The target is an EF-hand domain-containing protein from Aphanomyces.

Target sequence: MADQDGQVDMAKAQSTMDETWSAIDKSNQGYLGHDEAKLFIETTLHELGIPGDLTEESLTTILEELDNDGSGHFSKSQMIDFFSNFMCFFTDL

Starting minibinder sequence: SRRRRIMKKIEILKQKRREAMEEIKSLKRELRRVEREEGEDSERARKIRTNIASYYFYLELINMKIEIEEAKLN

The two are predicted to dock like this:
Amino acid sequence: MADQDGQVDMAKAQSTMDETWSAIDKSNQGYLGHDEAKLFIETTLHELGIPGDLTEESLTTILEELDNDGSGHFSKSQMIDFFSNFMCFFTDL
Amino acid sequence: SRRRRIMKKIEILKQKRREAMEEIKSLKRELRRVEREEGEDSERARKIRTNIASYYFYLELINMKIEIEEAKLN
Repeated sequence: MADQDGQVDMAKAQSTMDETWSAIDKSNQGYLGHDEAKLFIETTLHELGIPGDLTEESLTTILEELDNDGSGHFSKSQMIDFFSNFMCFFTDL
Repeated sequence: SRRRRIMKKIEILKQKRREAMEEIKSLKRELRRVEREEGEDSERARKIRTNIASYYFYLELINMKIEIEEAKLN
């Protein structure tokens, strides 16, 4: 059972990611390509107020790690898991 | 002093970087075991790779923060 403070933080982050996803995946395909995934990451960081400008090289490396099957397709659940893990690490900074 | 605060912040960031790098090593060991036992395309293996990617992203931001703080000393 998640505590109420944890659910509140997740709800804010989740709402931001849902809005960003809907704005980018306009065709409602359920996945993003490489360029769209980069935009999702950059936009989500900006909206959440997380500082730092990532280089194109860093973004590409990160997406290559996520792209397990080499398809270049990134699902909504995968991107949300990625950010949820990251948000847990980042709050310790 | 301002310089002392900056140096302490850098030390904290470097410690967090070391801890993240150790966790990545641990996750890579677990990933190799899971891939061998459950297959490279298993859901568990995919989740571990996602977690590793999240840690690499975290490391990039830590490195940028360290560079910013170090620049304040020069």

All structures and effects described here are computed predictions, not measurements.

Is the binder double mutation T50F and Y58Q a predicted upgrade over the starting design for binding?

Result: No, it is a predicted downgrade, so the starting design remains the current lead. On the binder's second helix, T50 rests against target L66, D81 and F82, and Y58 against target F89 and L93. The mutant cannot be placed reliably on the target. Added bulk at 50 or the lost ring at 58 could be responsible.

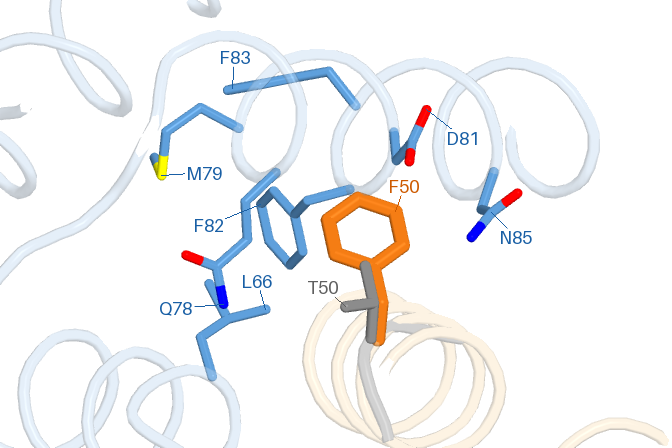
T50F is laid onto the earlier design's pose near target L66, D81 and F82, with the old side chain gray, the new one orange and target residues blue. These views use one predicted model apiece and draw its polar contacts as dashes; the discussion ignores those that don't recur across predictions.

Could K16G give the binder a tighter predicted hold on the target?

Result: No, the predicted hold is looser. Binder K16, on the first helix, hydrogen-bonds to the backbone of target D92 and lies against L93. Glycine has no side chain to reach either, which may be why no dependable pose emerges.

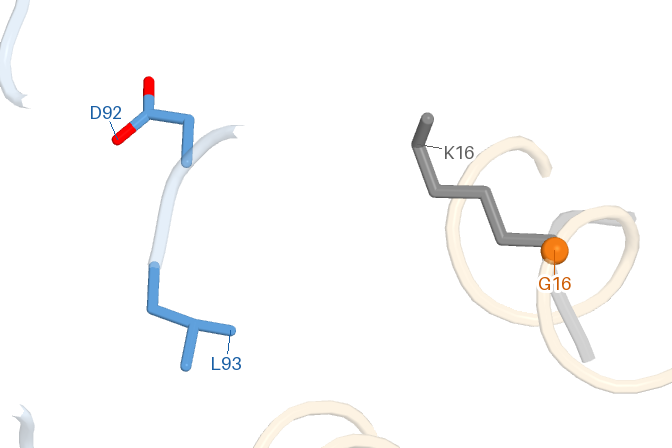
K16G is shown with target D92 and L93.

Briefly, what does F57I do to predicted binding?

Result: It has little effect and is not kept. Binder F57, on the second helix, sits in a hydrophobic pocket of target I41, L45, L54, I62, F82, F83 and F86. The smaller isoleucine keeps these contacts except I41 and F83. Elsewhere, target E65 loses its contact with binder Y56 but gains a salt bridge with binder R49, so gains and losses may cancel.

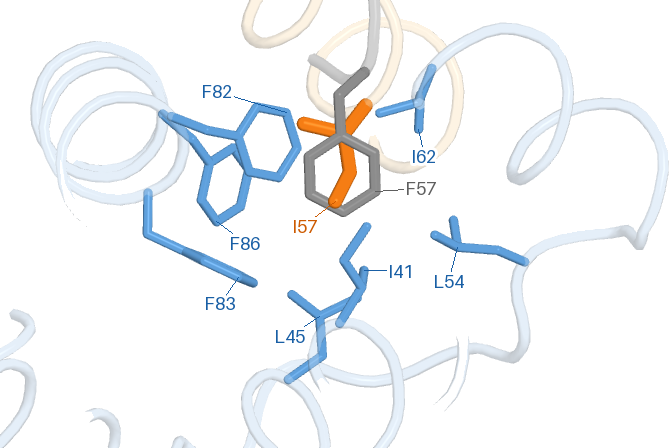
F57I is shown among target I41, L45, L54, I62, F82, F83 and F86.

Is the K16M mutant predicted to be an improvement on the current lead?

Result: No, it is a step backward, and its placement is uncertain. Methionine is nearly as long as lysine, but lacks the positive charge and cannot donate the hydrogen bond to the backbone of target D92. Together with K16G, this suggests that lysine's charged tip matters.

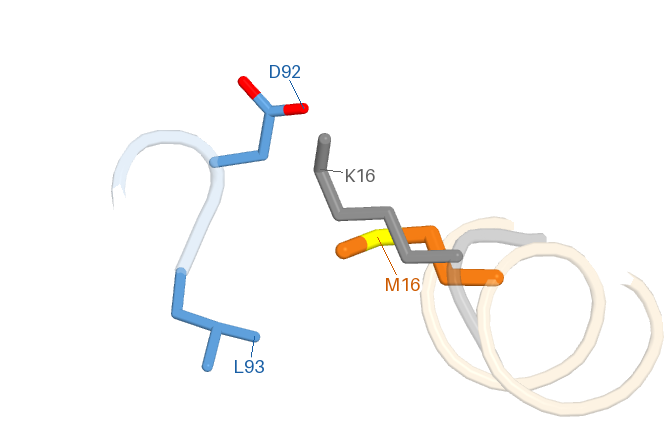
K16M is shown beside target D92 and L93.

Is S54G an upgrade over the current lead for predicted binding?

Result: No, it is a downgrade. Binder S54, on the second helix, hydrogen-bonds to the backbone of target F82 and nestles among F82, N85, F86 and F89. Glycine removes the hydroxyl and tends to destabilize helices, and either effect could explain why the mutant has no trustworthy pose.

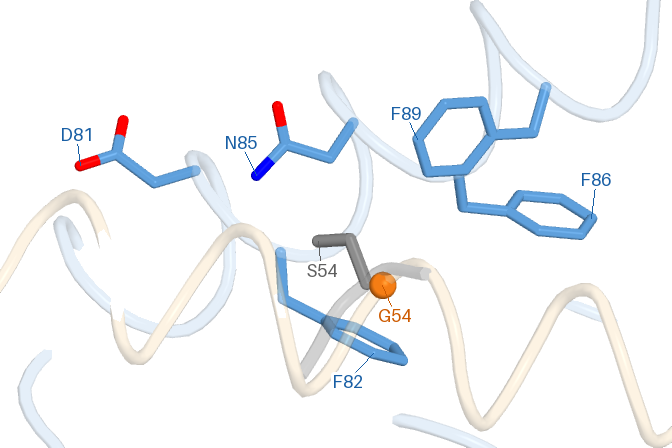
S54G is shown with target F82, N85, F86 and F89.

Could F57H together with L61M tighten the binder's modelled hold?

Result: No, the modelled hold loosens, and the mutant's position on the target is unclear. In the current lead, F57 fills the hydrophobic pocket while L61, a turn along, meets target F86 and F90. Since isoleucine is tolerated at 57, burying a polar histidine is a plausible cause, but its effect cannot be separated from that of L61M.

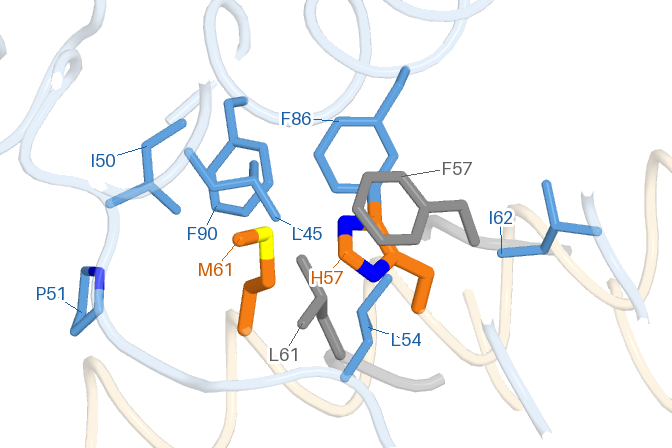
F57H and L61M are shown with target L45, L54, I62, F86 and F90.

In brief, how does R46K affect predicted binding?

Result: It makes no real difference, and R46 stays. Arginine and lysine at this second-helix position both only graze target N68. The swap preserves a positive charge at the edge of the interface, where there is probably little to disturb.

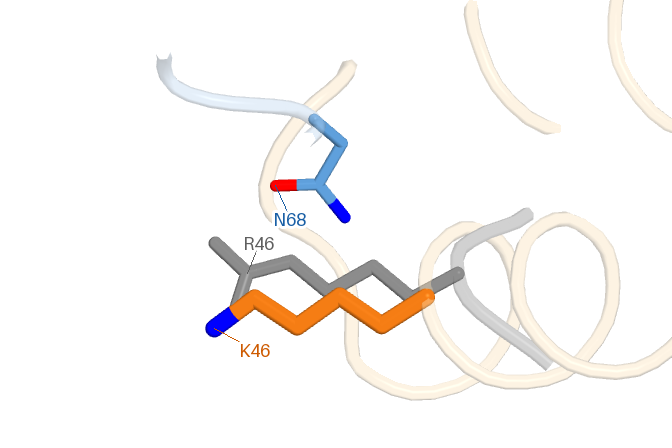
R46K is shown near target N68.

Would the L61I mutant be expected to improve on the current lead?

Result: Yes, it is a predicted improvement and becomes the current lead. Binder I61 retains leucine's contacts with target F86 and F90 and also reaches I50 in a target loop. Isoleucine is the same size as leucine but branches closer to the backbone, a shape that seems to fit this nonpolar patch better.

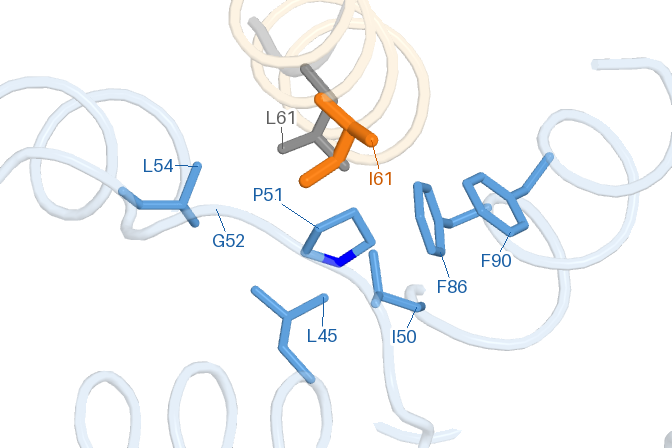
L61I is shown with target I50, F86 and F90.

Is T50Q a predicted upgrade over the current lead?

Result: No, it is a downgrade. Binder T50 sits against target L66, D81 and F82, whereas glutamine merely skims these residues, along with Q78 and N85. Binder A53 also loses its contact with target E65. A longer, more polar side chain apparently fails to settle where compact threonine fits.

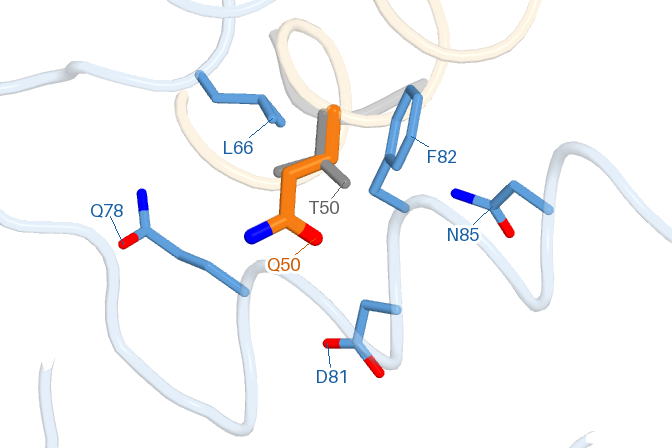
T50Q is shown with target L66, Q78, D81, F82 and N85.

Could Y58H give the binder a tighter computed hold on the target?

Result: No, the computed hold is far looser, with no reliable pose. The ring of binder Y58 lies against target F86, F89, F90 and L93 in the current lead. Histidine is smaller and more polar, so it is probably a poor partner for this largely aromatic surface.

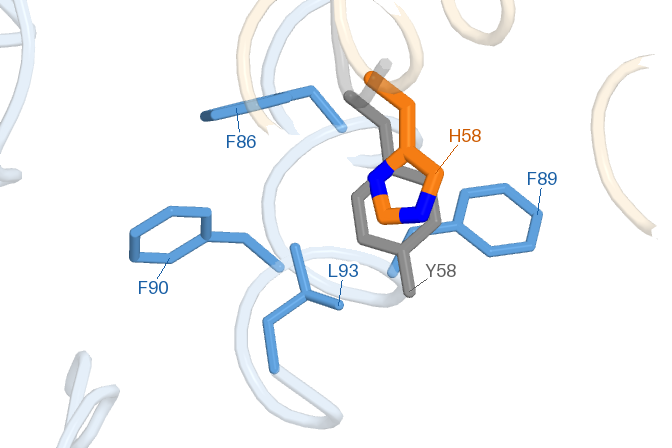
Y58H is shown among target F86, F89, F90 and L93.

Briefly, what do A53K and M64L together do to predicted binding?

Result: They impair it greatly, and the mutant cannot be positioned with confidence. Binder A53 tucks against target E65, L66 and F82, while M64, farther along the same helix, meets the target loop at G52, D53 and L54. Lysine may be too large for alanine's space despite the acidic E65 nearby, though M64L could also contribute.

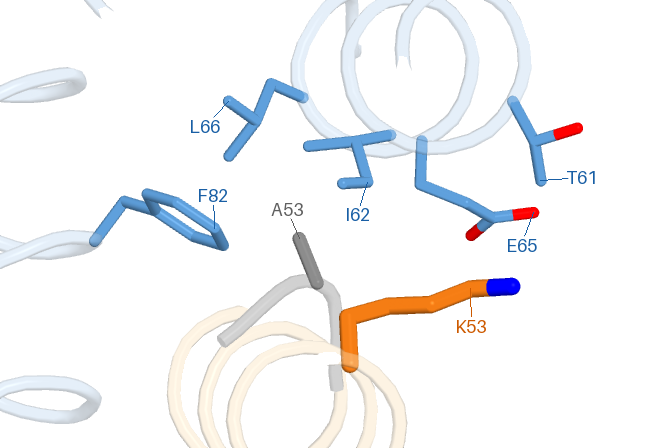
A53K is shown with target I62, E65, L66 and F82.

Is the I12H mutant predicted to do better against the target than the current lead?

Result: Yes, it is an improvement and is carried forward. Binder I12, on the first helix, has no consistent contact with the target. Histidine just brushes target L93, and the neighboring binder L13 now rests against that residue too. The benefit may therefore be indirect, arising from how this helix meets the end of the target chain.

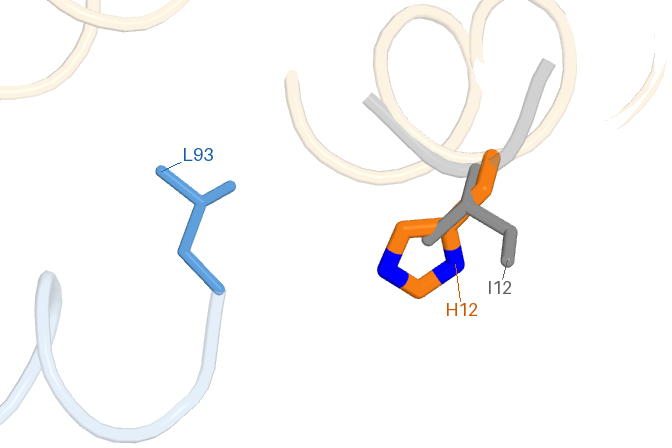
I12H is shown near target L93.

Is M64I an upgrade over the current lead for modelled binding?

Result: Yes, it is a large upgrade, and this mutant becomes the current lead. Binder residue 64 contacts target G52 both before and after, while binder S54 loses its contact with target F86, so the contacts do not explain the gain. One possibility is that isoleucine, being less flexible than methionine, gives up less freedom when it settles against the loop.

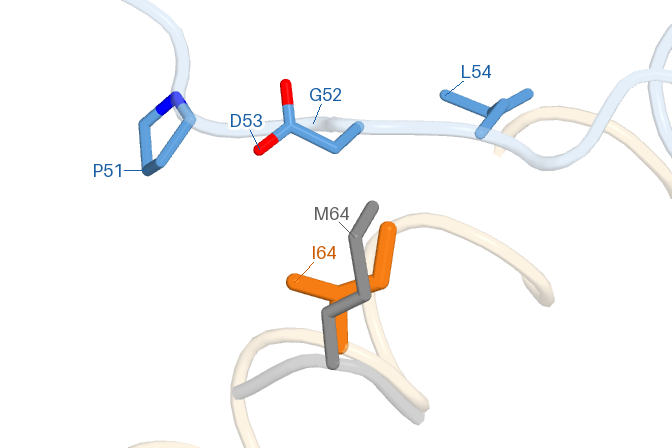
M64I is shown with target P51, G52, D53 and L54.

Could Y55K combined with K65L give the binder a tighter predicted hold?

Result: Yes, the predicted hold is tighter, and both second-helix mutations are kept. Binder K55 leans on target F89 as the tyrosine does, presumably through its hydrocarbon stem. At binder position 65, lysine's contact with target L93 gives way to leucine's with target P51. Leucine is a natural partner for the nonpolar proline ring, but neither mutation can be credited alone.

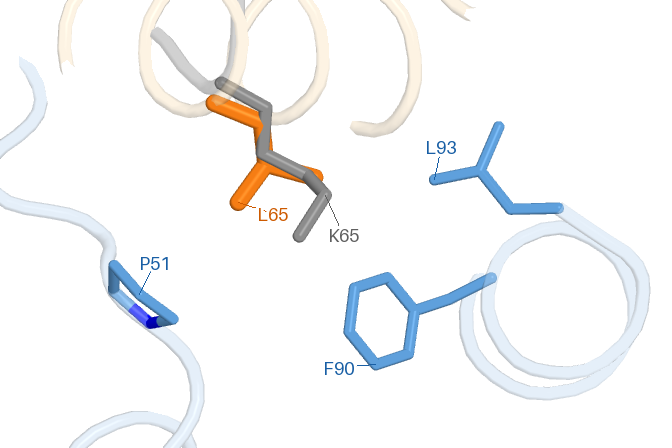
K65L is shown with target P51, F90 and L93.

In short, how do H12N and I62L together affect predicted binding?

Result: They leave it about the same, and neither is kept. Asparagine gives up binder H12's faint contact with target L93, while leucine at 62, on the second helix, meets L93 just as isoleucine does. Binder L13 also parts from target L93, and binder S54 from target F89. These contacts seem dispensable here, which cautions against attributing the I12H gain to L13 alone.

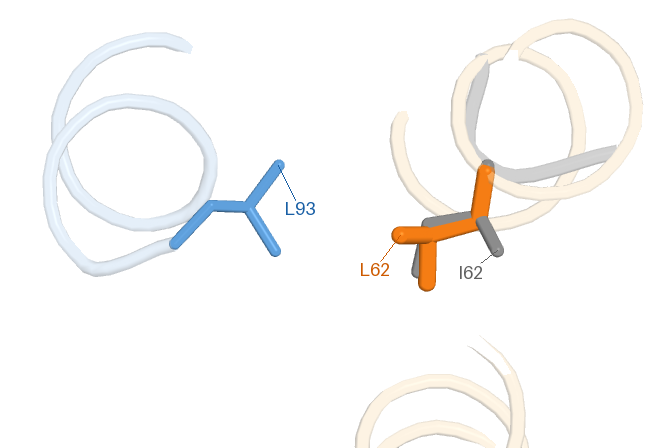
I62L is shown beside target L93.

Would the I61L mutant be predicted to improve on the current lead?

Result: No, it is a large step backward, and I61 stays. In the current lead, I61 touches target L45, F86 and F90. Restoring leucine leaves only F86, and binder L65 also loses its contact with target P51. The swap favors isoleucine in both directions, which supports the inference that side-chain shape matters here.

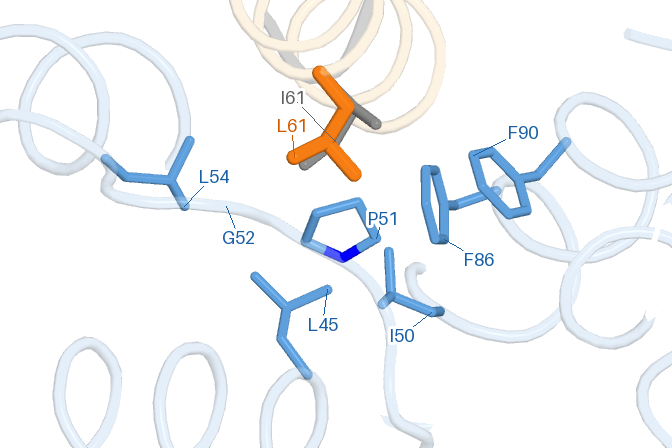
I61L is shown with target L45, P51, F86 and F90.

Is Y58F a predicted upgrade over the current lead for binding?

Result: No, it is a sideways move, and Y58 is retained. Phenylalanine keeps the same contacts with target F86, F89, F90 and L93. Set beside Y58H, this suggests that the six-membered aromatic ring does the work and the hydroxyl adds little.

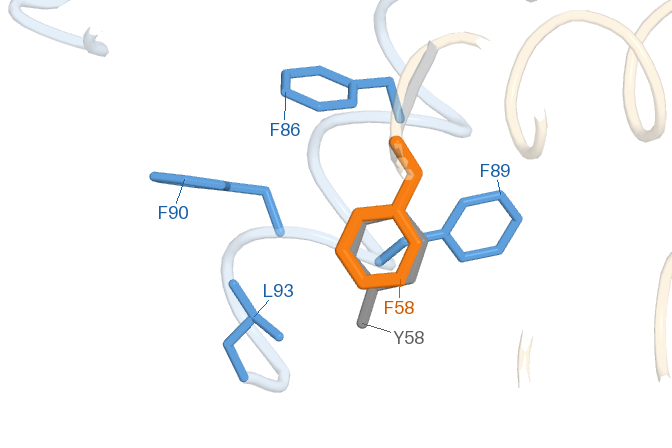
Y58F is shown among target F86, F89, F90 and L93.

The best design overall carries I12H, Y55K, L61I, M64I and K65L. It is predicted to bind far better than the starting design, and its interface is modelled with confidence.

Final sequence: SRRRRIMKKIEHLKQKRREAMEEIKSLKRELRRVEREEGEDSERARKIRTNIASKYFYLEIINILIEIEEAKLN

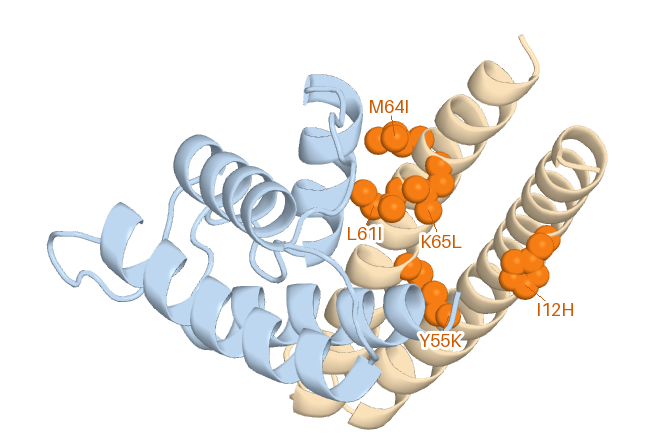
The final complex is shown with the target pale blue, the binder pale orange and the side chains that differ from the start as orange spheres.

For this target, the predictions favor a binder helix with well-fitted nonpolar side chains at 57, 58 and 61. Phenylalanine or isoleucine serves at 57, in the pocket around target L45, I62 and F82. Tyrosine or phenylalanine serves at 58, against target F86, F89, F90 and L93. Isoleucine is preferred to leucine at 61, and to methionine at 64, beside the target loop from P51 to L54. Binder L65 meets the same loop and is favored jointly with K55.

Around this core, the predictions favor keeping the binder's compact T50 and hydrogen-bonding S54, and probably the small A53, with H12 and K16 on the first helix near target L93. They argue against glutamine at 50, glycine at 54, histidine at 58, and glycine or methionine at 16. Phenylalanine at 50, lysine at 53, histidine at 57 and glutamine at 58 also look risky, although that evidence comes only from double mutants.